Today's target is the TetR/AcrR family transcriptional regulator C-terminal domain-containing protein from Oscillospiraceae, and the sequence shown may cover one domain of it. Proteins of this family are typically bacterial regulators that pair a DNA-binding domain with a helical C-terminal domain.

The target chain reads: MAQTTKRALAESMKKLLAKSPLDKITVKDLVEDCGVNRQTFYYHFHDVYDLVEWIFREEFANIAREEIDYGRWSEVLYRLADHLTENRALILNVYNSISHGEVTRYVNRVLRPYVAAIVEEQAKGIRVSLENRDFVTDLYTQGAAGLMCNWIETGMRRSQLLRLEKFEQAVDGSLGLVLKNFEGK

The site is mostly helical. One stretch of helix runs from Glu53 to Arg65, a loop from Glu66 to Arg72 follows it, and further helical surface comes from Trp73 to Leu80 and from Tyr106 to Glu121, with Lys6, Leu164 and Glu168 at the edges. It mixes greasy patches, such as Phe60, Ala61, Ile63 and Leu80, with charged residues of both signs, and it has exposed rings in Tyr70, Trp73 and Tyr114.

The binder is a 65-residue minibinder built from three helices. Its starting sequence reads: SRAEELQKQIFKVAVKIVSSKKKDEELLKEFKSLVKEFEEVEGELSMEVIFAILFVKIFGKKKKN

A model of the two together, with the target as the first chain:
Amino acid sequence: MAQTTKRALAESMKKLLAKSPLDKITVKDLVEDCGVNRQTFYYHFHDVYDLVEWIFREEFANIAREEIDYGRWSEVLYRLADHLTENRALILNVYNSISHGEVTRYVNRVLRPYVAAIVEEQAKGIRVSLENRDFVTDLYTQGAAGLMCNWIETGMRRSQLLRLEKFEQAVDGSLGLVLKNFEGK
Amino acid sequence: SRAEELQKQIFKVAVKIVSSKKKDEELLKEFKSLVKEFEEVEGELSMEVIFAILFVKIFGKKKKN
């Protein structure tokens, strides 16, 4: 089945990444290790980076499928960190193989819709222009993205996850006041 | 498509869950049902749906200990 082949290619990729940087791994290396042909690889993935993206998607999907009661923020955060740390070598290999700017742009793109939705909810009953709502959204999005990227760069240490908790606390206490500063503007 | 529609619905419910001051069991049931339907339709979770699940898990906490 298609998922079985994708998983076999993913296992081969993880094995190769333990020994080599991402930019040194070729489709040829993967298909030889996995025992499939190049056409089978290209049926599923455009290139090696597409396979890496699928690996991350599956790892995050596994975390997302865990039955955790929502509302225990710190426990969820630390469980997510534990799962990411299990893939630390993979994550750091990938992070070191792509530009810092590309990672930052991706993280911002992913976070922005959620921050925008929170800003829109908090702006109910406050007259704030669309332009200023966009600015506030960008401010908080870039703050969150910066903290996430810094966590990765400094070794994904569990002790540093408290900074993300502080960010959530800071948002909870500040966002309404920031929006009120833009009222009527 | 049905998948795109489900992603929009999942996102909207995720935002409602996180914006709520307290745990809302009905919203959680709706969220889980939509995610289940998405996976049935697509055969796998998309990154958009995965991030919505993680968003709820990280930021959907109760404010009490």

Every structure and every binding effect I describe was computed, not measured, and would need experiments to confirm it. For the starting design, the modelling did not settle on a trustworthy position against the target, so at first we have no contacts to reason from. That design was the first current lead.

The first variant carried two replacements, E39G in the binder's second helix and I50V in its third. Glu39 lost its charge and its whole side chain, while Ile50 lost one carbon. What either residue had touched could not be read. The binder with E39G and I50V was predicted to bind the target less avidly than the current lead, which stayed as it was. The variant had no reliable placement either. Glycine tends to loosen a helix, which may have contributed, but the two changes were never separated here.

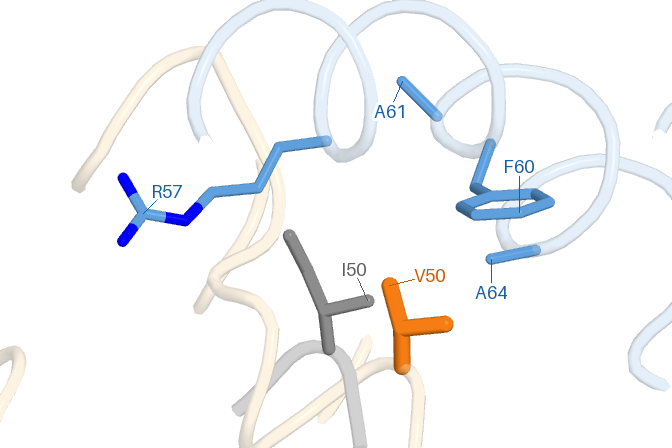
Close-up of I50V, with the old side chain in gray, the new one in orange, and target residues Arg57, Phe60, Ala61 and Ala64 in blue. Throughout, dashed lines are the polar contacts of just the one model drawn; the discussion ignores those that don't recur across predictions.

Next came E39R with K61N. The first reversed the charge at position 39, and the second removed a positive charge from the tail loop after helix 3. Again, the old contacts were unknown. In the E39R and K61N variant, the predicted bond with the target was weaker than in the current lead, so neither replacement was kept. No dependable pose appeared. Both variants so far had removed the acid at position 39, which hints that it may be useful, though each time a second change came along with it.

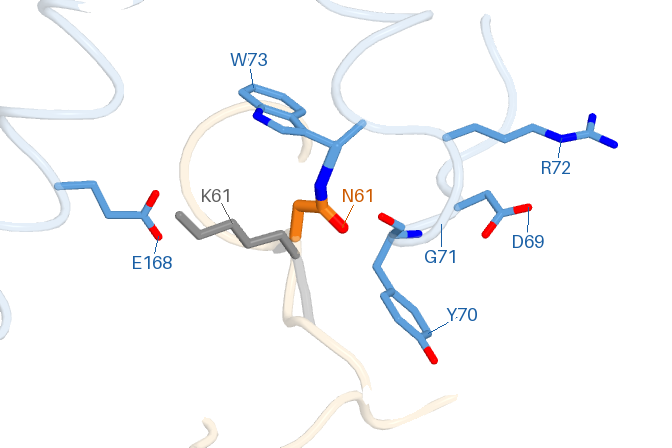
Close-up of K61N, with target residues Asp69, Tyr70, Gly71, Arg72, Trp73 and Glu168.

The third variant made a single change in helix 3, F55Y. That keeps the aromatic ring and adds a hydroxyl group, and here too the original residue's contacts were unresolved. The F55Y variant was predicted to bind the target about as well as the current lead, and it was not carried forward. With no firm pose before or after, the contacts cannot explain the result. The change was small, and the hydroxyl seems to have been tolerated.

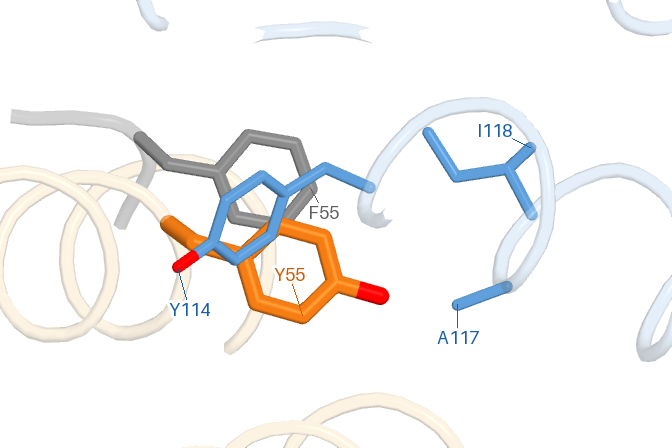
Close-up of F55Y, with target residues Tyr114, Ala117 and Ile118.

Then two neighbors in helix 3 changed together, L54F and F55M. In effect, the aromatic ring moved one position back along the helix, with a flexible greasy chain taking its old place. The previous contacts were still unknown. With L54F and F55M introduced into the binder, binding to the target was predicted to improve, and this pair became the current lead. The model now settled into a confident pose. The binder's Phe54 lay against the target's Phe60, Ile63, Ala64, Val76 and Leu80, and Met55 rested on Tyr114. A large aromatic side chain probably suits that greasy patch, but the pair was tested as a unit, so the gain belongs to both.

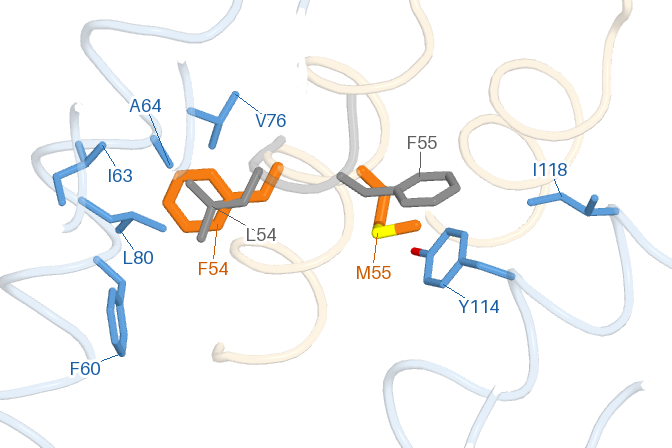
Close-up of L54F and F55M, with target residues Phe60, Ile63, Ala64, Val76, Leu80, Tyr114 and Ile118.

With contacts now visible, we return to position 50. In the current lead, Ile50 sat against Arg57, Phe60 and Ala61 of the target, while Lys62, in the tail loop, made only a light contact with Gly71. The next variant combined I50M and K62D. Against the target, this variant was predicted to perform worse than the current lead, and it was dropped. Yet Met50 met the same three residues, and Asp62 still grazed Gly71. The contacts therefore do not account for the loss, and we cannot say which replacement caused it.

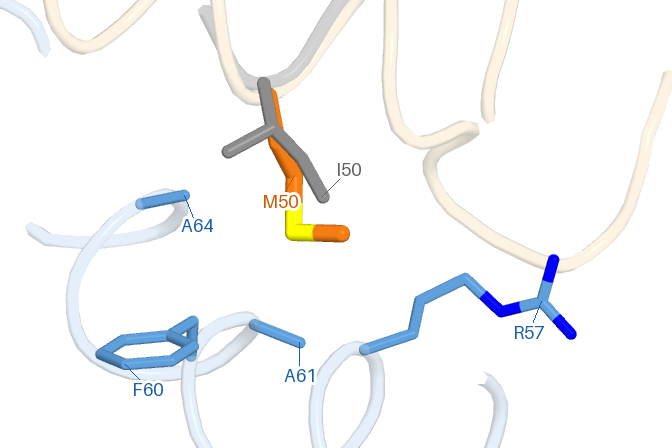
Close-up of I50M, with target residues Arg57, Phe60, Ala61 and Ala64.

The following variant reversed a charge near the end of helix 3, K57E. Lys57 had packed along the target's Ala64, Glu67 and Ile68, and its side chain had hydrogen-bonded to the backbone of Glu67. The binder with K57E was expected to bind the target less avidly than the current lead, which remained in place. Glu57 moved to Trp73, Ser74 and Val76, with hydrogen bonds to the backbone of Ser74 and Glu75. Elsewhere, the binder's Lys32 exchanged Ile68 for Trp73, Ile58 let go of Trp73, Glu39 reached Arg65 and Phe59 reached Ile118. So the new residue had plenty of contacts. The likely problem is its negative charge, in a region where the target already has Glu66 and Glu67.

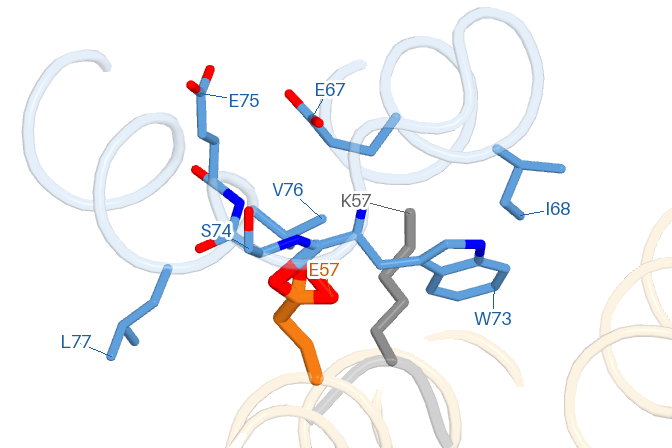
Close-up of K57E, with target residues Glu67, Ile68, Trp73, Ser74, Glu75, Val76 and Leu77.

Position 50 came up again, this time alone, as I50L. Leucine has the same number of atoms as isoleucine but branches in a different place. The old residue still sat on Arg57, Phe60 and Ala61. In the I50L variant, the predicted bond with the target was weaker than in the current lead, and isoleucine stayed. Leu50 kept all three neighbors. The binder's Met47 gained Glu53, and Lys32 lost Ile68. With size and greasiness matched, the shape of the side chain may be what matters, though the contacts do not show it directly.

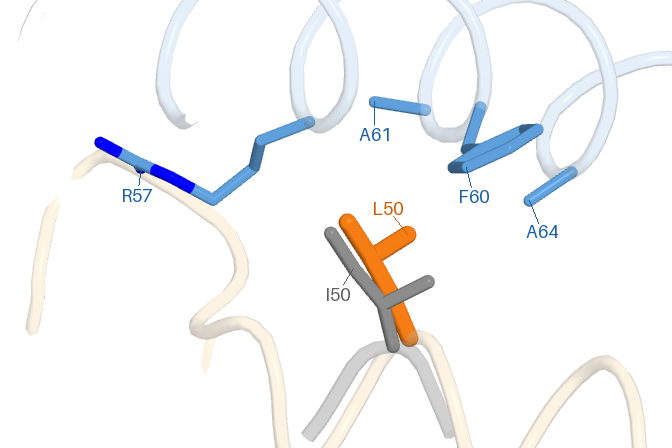
Close-up of I50L, with target residues Arg57, Phe60, Ala61 and Ala64.

The next replacement was M55Q, which swapped a greasy chain for a polar one of similar length. Met55 had been resting on the target's Tyr114. The M55Q variant was predicted to bind the target worse, and the current lead did not change. Gln55 found no lasting partner, and the whole binder shifted. Its Phe54 now touched Pro113 and Tyr114, and Met47 touched Arg109, while Phe11 lost Pro113 and Tyr114, and Val15 lost Tyr114. A polar amide is probably a poor substitute for a greasy side chain against that tyrosine ring.

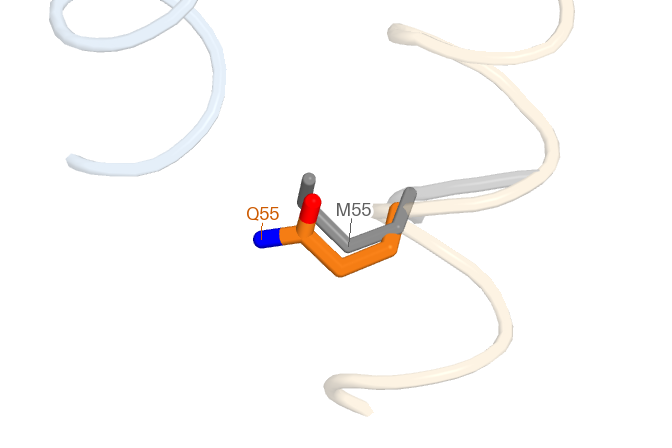
Close-up of M55Q, with the old binder laid onto the new pose and no target residue close enough to be drawn.

Two more helix 3 positions then changed together, F51S and I58L. Phe51 had packed on the target's Val110, Leu111 and Tyr114, and Ile58 on Trp73 and Val76. With F51S and I58L introduced, binding to the target was predicted to stay about the same, and the current lead was retained. Ser51 touched only Pro113, while Leu58 kept its two partners and added Tyr114. The binder's Lys57 gained Tyr70, but Val15 lost Tyr114, Val18 lost Ile118 and Lys32 lost Ile68. Losing a large ring would normally cost something. Perhaps the extra leucine contact made up for it, but the pair cannot be untangled.

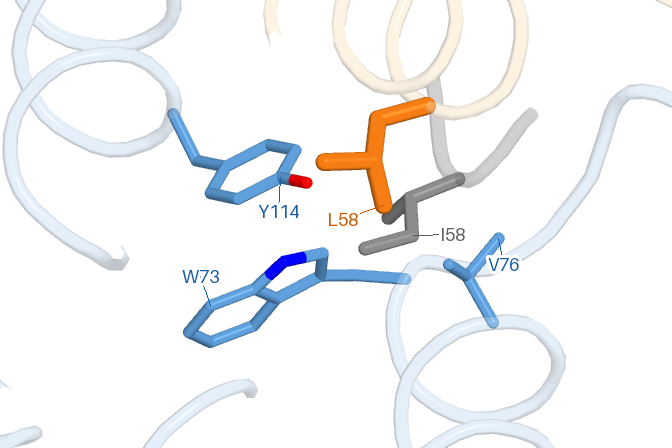
Close-up of I58L, with target residues Trp73, Val76 and Tyr114.

From helix 3 we move to the loop joining helices 1 and 2, and to K23R. This keeps the positive charge but gives it a broader, flatter head. Lys23 had no stable contact with the target. Against the target, the K23R variant was predicted to perform better than the current lead, and so it took over, now carrying K23R, L54F and F55M. Arg23 brushed against Tyr70. Lys57 also packed on Tyr70, and Phe59 on Ile118, while Val15 lost Ala117, Lys32 lost Ile68 and Phe54 lost Phe60. Arginine's flat head can sit well against an aromatic ring, but so light a touch may be only part of the story.

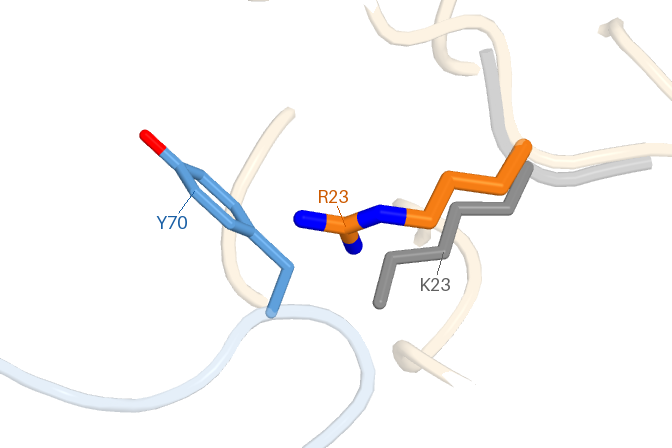
Close-up of K23R, with target residue Tyr70.

Now back to Phe54, which in this lead lay against the target's Ile63, Ala64 and Leu80. The variant was F54A, which cut the ring back to a single methyl group. The binder with F54A was predicted to bind the target far less avidly than the current lead, and Phe54 stayed. The model no longer gave a trustworthy pose. Alanine is probably too small to fill the space against that greasy patch, and this time the effect belongs to one position alone.

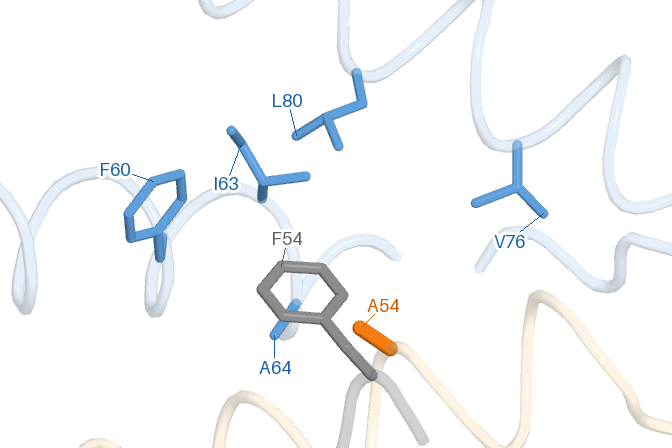
Close-up of F54A, with target residues Phe60, Ile63, Ala64, Val76 and Leu80.

Another pair followed, S19K near the end of helix 1 and I50P in the middle of helix 3. Ser19 had packed on the target's Ala117, and Ile50 on Arg57, Phe60 and Ala61. In the S19K and I50P variant, the predicted bond with the target was much weaker than in the current lead, and both changes were discarded. The confident placement was lost. Proline disrupts the middle of a helix, so it is the likelier culprit, but the contribution of S19K remains unknown.

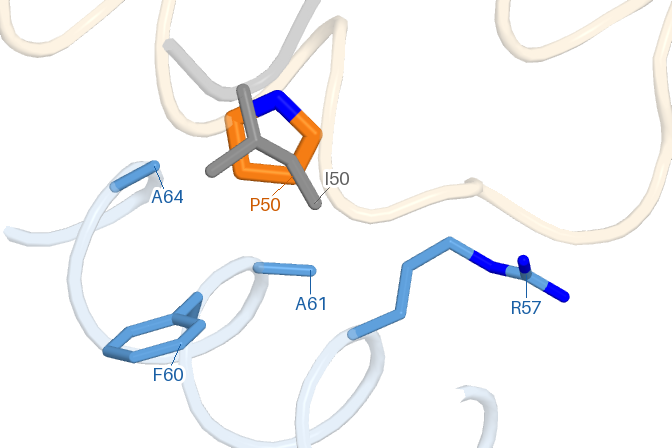
Close-up of I50P, with the variant laid onto the earlier design's pose and target residues Arg57, Phe60, Ala61 and Ala64.

Position 50 then received a charge, I50K, with nothing else altered. The isoleucine's neighbors were the same three as before. The I50K variant was predicted to bind the target far worse, and isoleucine was kept. Once more, no reliable pose remained. A positive charge is likely unwelcome in a greasy contact that also lies beside the target's Arg57.

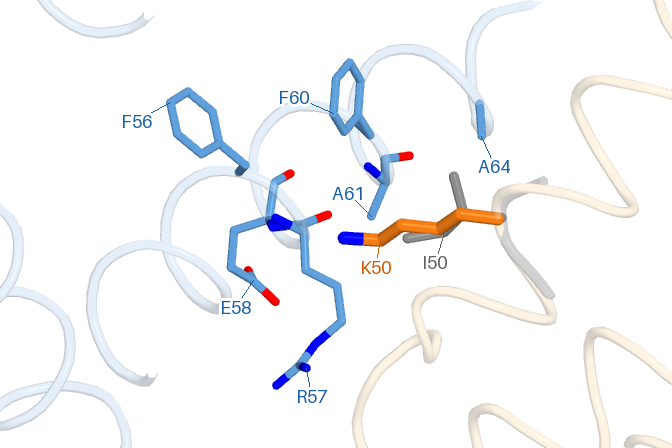
Close-up of I50K, with the variant laid onto the earlier design's pose and target residues Phe56, Arg57, Glu58, Phe60, Ala61 and Ala64.

The next variant also put a lysine in place of a greasy residue, but in helix 1: V18K. Val18 had packed on the target's Tyr114 and Ile118. With V18K introduced into the binder, binding to the target was predicted to improve by a large margin, and V18K joined the current lead. Lys18 formed a salt bridge with the target's Glu168. Nearby, Val15 exchanged Tyr114 for Ala117, Ile118 and Glu121, while Ser19 lost Ala117 and Lys21 lost Glu121. The pairing of opposite charges probably outweighed the greasy contact given up.

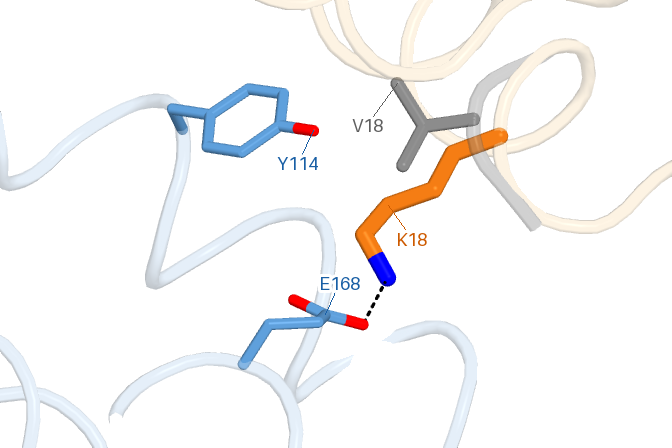
Close-up of V18K, with the old binder laid onto the new pose and target residues Tyr114 and Glu168.

S20A came next, in the loop after helix 1. It removed a hydroxyl group from a residue with no stable target contact. Against the target, the S20A variant was predicted to perform on par with the current lead, and it was not adopted. Ala20 touched nothing either. Elsewhere, Lys57 gained Ala64, Lys62 lost Gly71, and the salt bridge between the binder's Arg23 and the target's Asp69 disappeared. A side chain that makes no contact has little to lose, which fits the result.

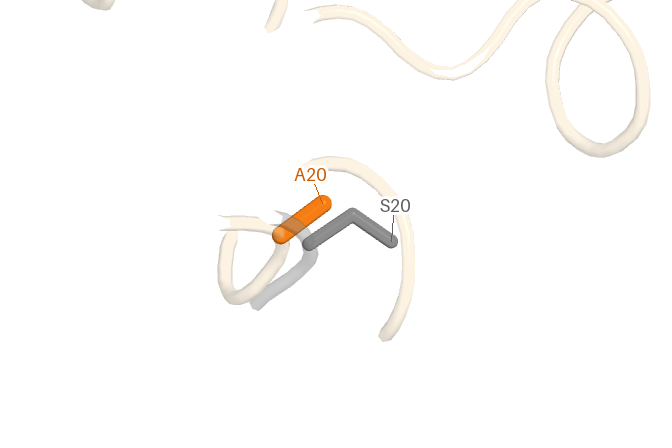
Close-up of S20A, with no target residue close enough to be drawn.

Then a small residue in helix 3 was enlarged, A52L. Ala52 had no lasting contact with the target. The binder with A52L was expected to bind the target far less avidly than the current lead, and alanine stayed. Leu52 did reach Tyr114, and Lys18 gained Ile118 and a salt bridge with Asp172. Lys57 also gained Ala64, while Phe59 lost Glu168 and Lys62 lost Gly71. The contacts alone do not explain so large a drop. The added bulk may have crowded its surroundings.

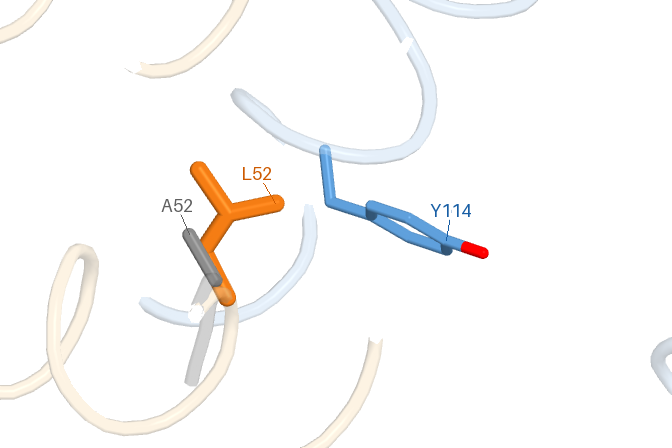
Close-up of A52L, with target residue Tyr114.

In the tail loop, K62Q replaced a charged side chain with a neutral polar one. Lys62 had packed on the target's Gly71. In the K62Q variant, the predicted bond with the target was as strong as in the current lead, which was left unchanged. Gln62 stayed on Gly71, added Arg72, and its side chain hydrogen-bonded to the backbone of Gly71. That new bond may have balanced the lost charge.

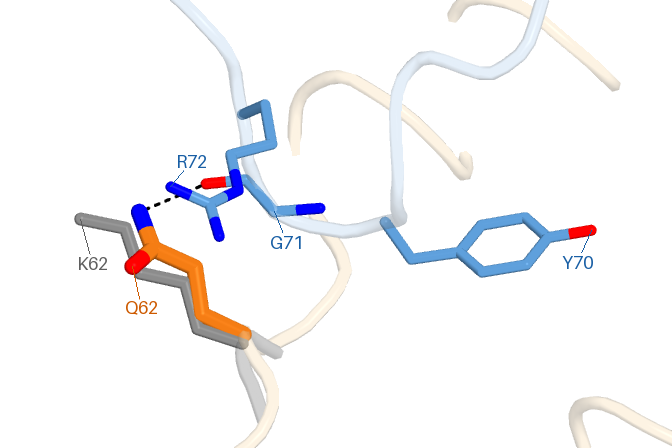
Close-up of K62Q, with target residues Tyr70, Gly71 and Arg72.

The last variant was L45R, in the loop between helices 2 and 3. Leu45 met the target through its backbone, which hydrogen-bonded to Arg57. The L45R variant was predicted to bind the target far worse, so leucine remained. No dependable pose survived. A new positive charge close to the target's Arg57 may have been the trouble.

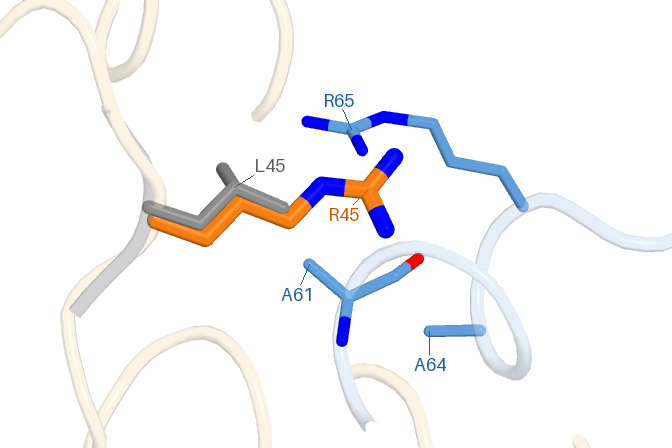
Close-up of L45R, with the variant laid onto the earlier design's pose and target residues Ala61, Ala64 and Arg65.

The best design overall was therefore the lead established with V18K, carrying V18K, K23R, L54F and F55M. It was predicted to bind far better than the starting design, with a confident interface.

The final sequence reads: SRAEELQKQIFKVAVKIKSSKKRDEELLKEFKSLVKEFEEVEGELSMEVIFAIFMVKIFGKKKKN

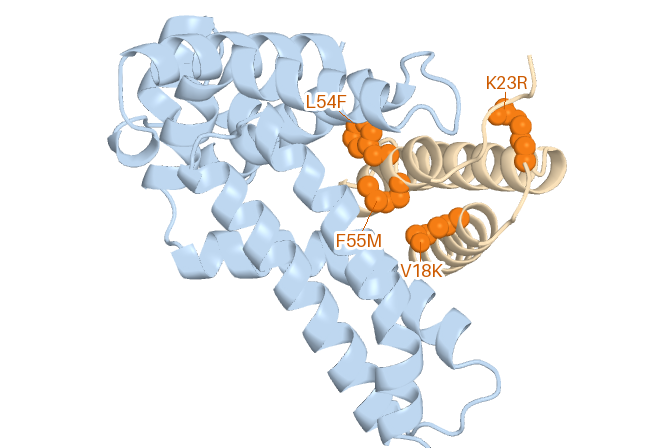
The whole final complex, with the target in pale blue, the binder in pale orange, and the side chains that differ from the start as orange spheres.

So what does this target want from a binder? The predictions favor a third helix that carries the core of the interface. Position 54 needs a large greasy side chain against Ile63, Ala64 and Leu80, and alanine there was far too little. Position 50 favored isoleucine against Arg57, Phe60 and Ala61. Leucine alone was worse and lysine far worse, while valine, methionine and proline also lost, each alongside another change. Position 55 favored a greasy residue over glutamine beside Tyr114, and position 52 favored staying small.

Charge has to match its surroundings. Lysine at 18 paired with Glu168 and came with a large predicted gain, and lysine at 57 did better than glutamate near the acidic loop. Arginine at 23 was favored over lysine, although its salt bridge with Asp69 could vanish without a predicted cost. In the final model, Glu39 paired with Arg65, and Glu44 with Lys6 and Arg57. Glu44 was never varied, and the evidence for Glu39 came only from paired changes.

Positions 20 and 62 accepted the neutral replacements tried alone there. What the predictions advise against is a positive charge at 45 or 50, a negative one at 57, extra bulk at 52, and a shortened side chain at 54.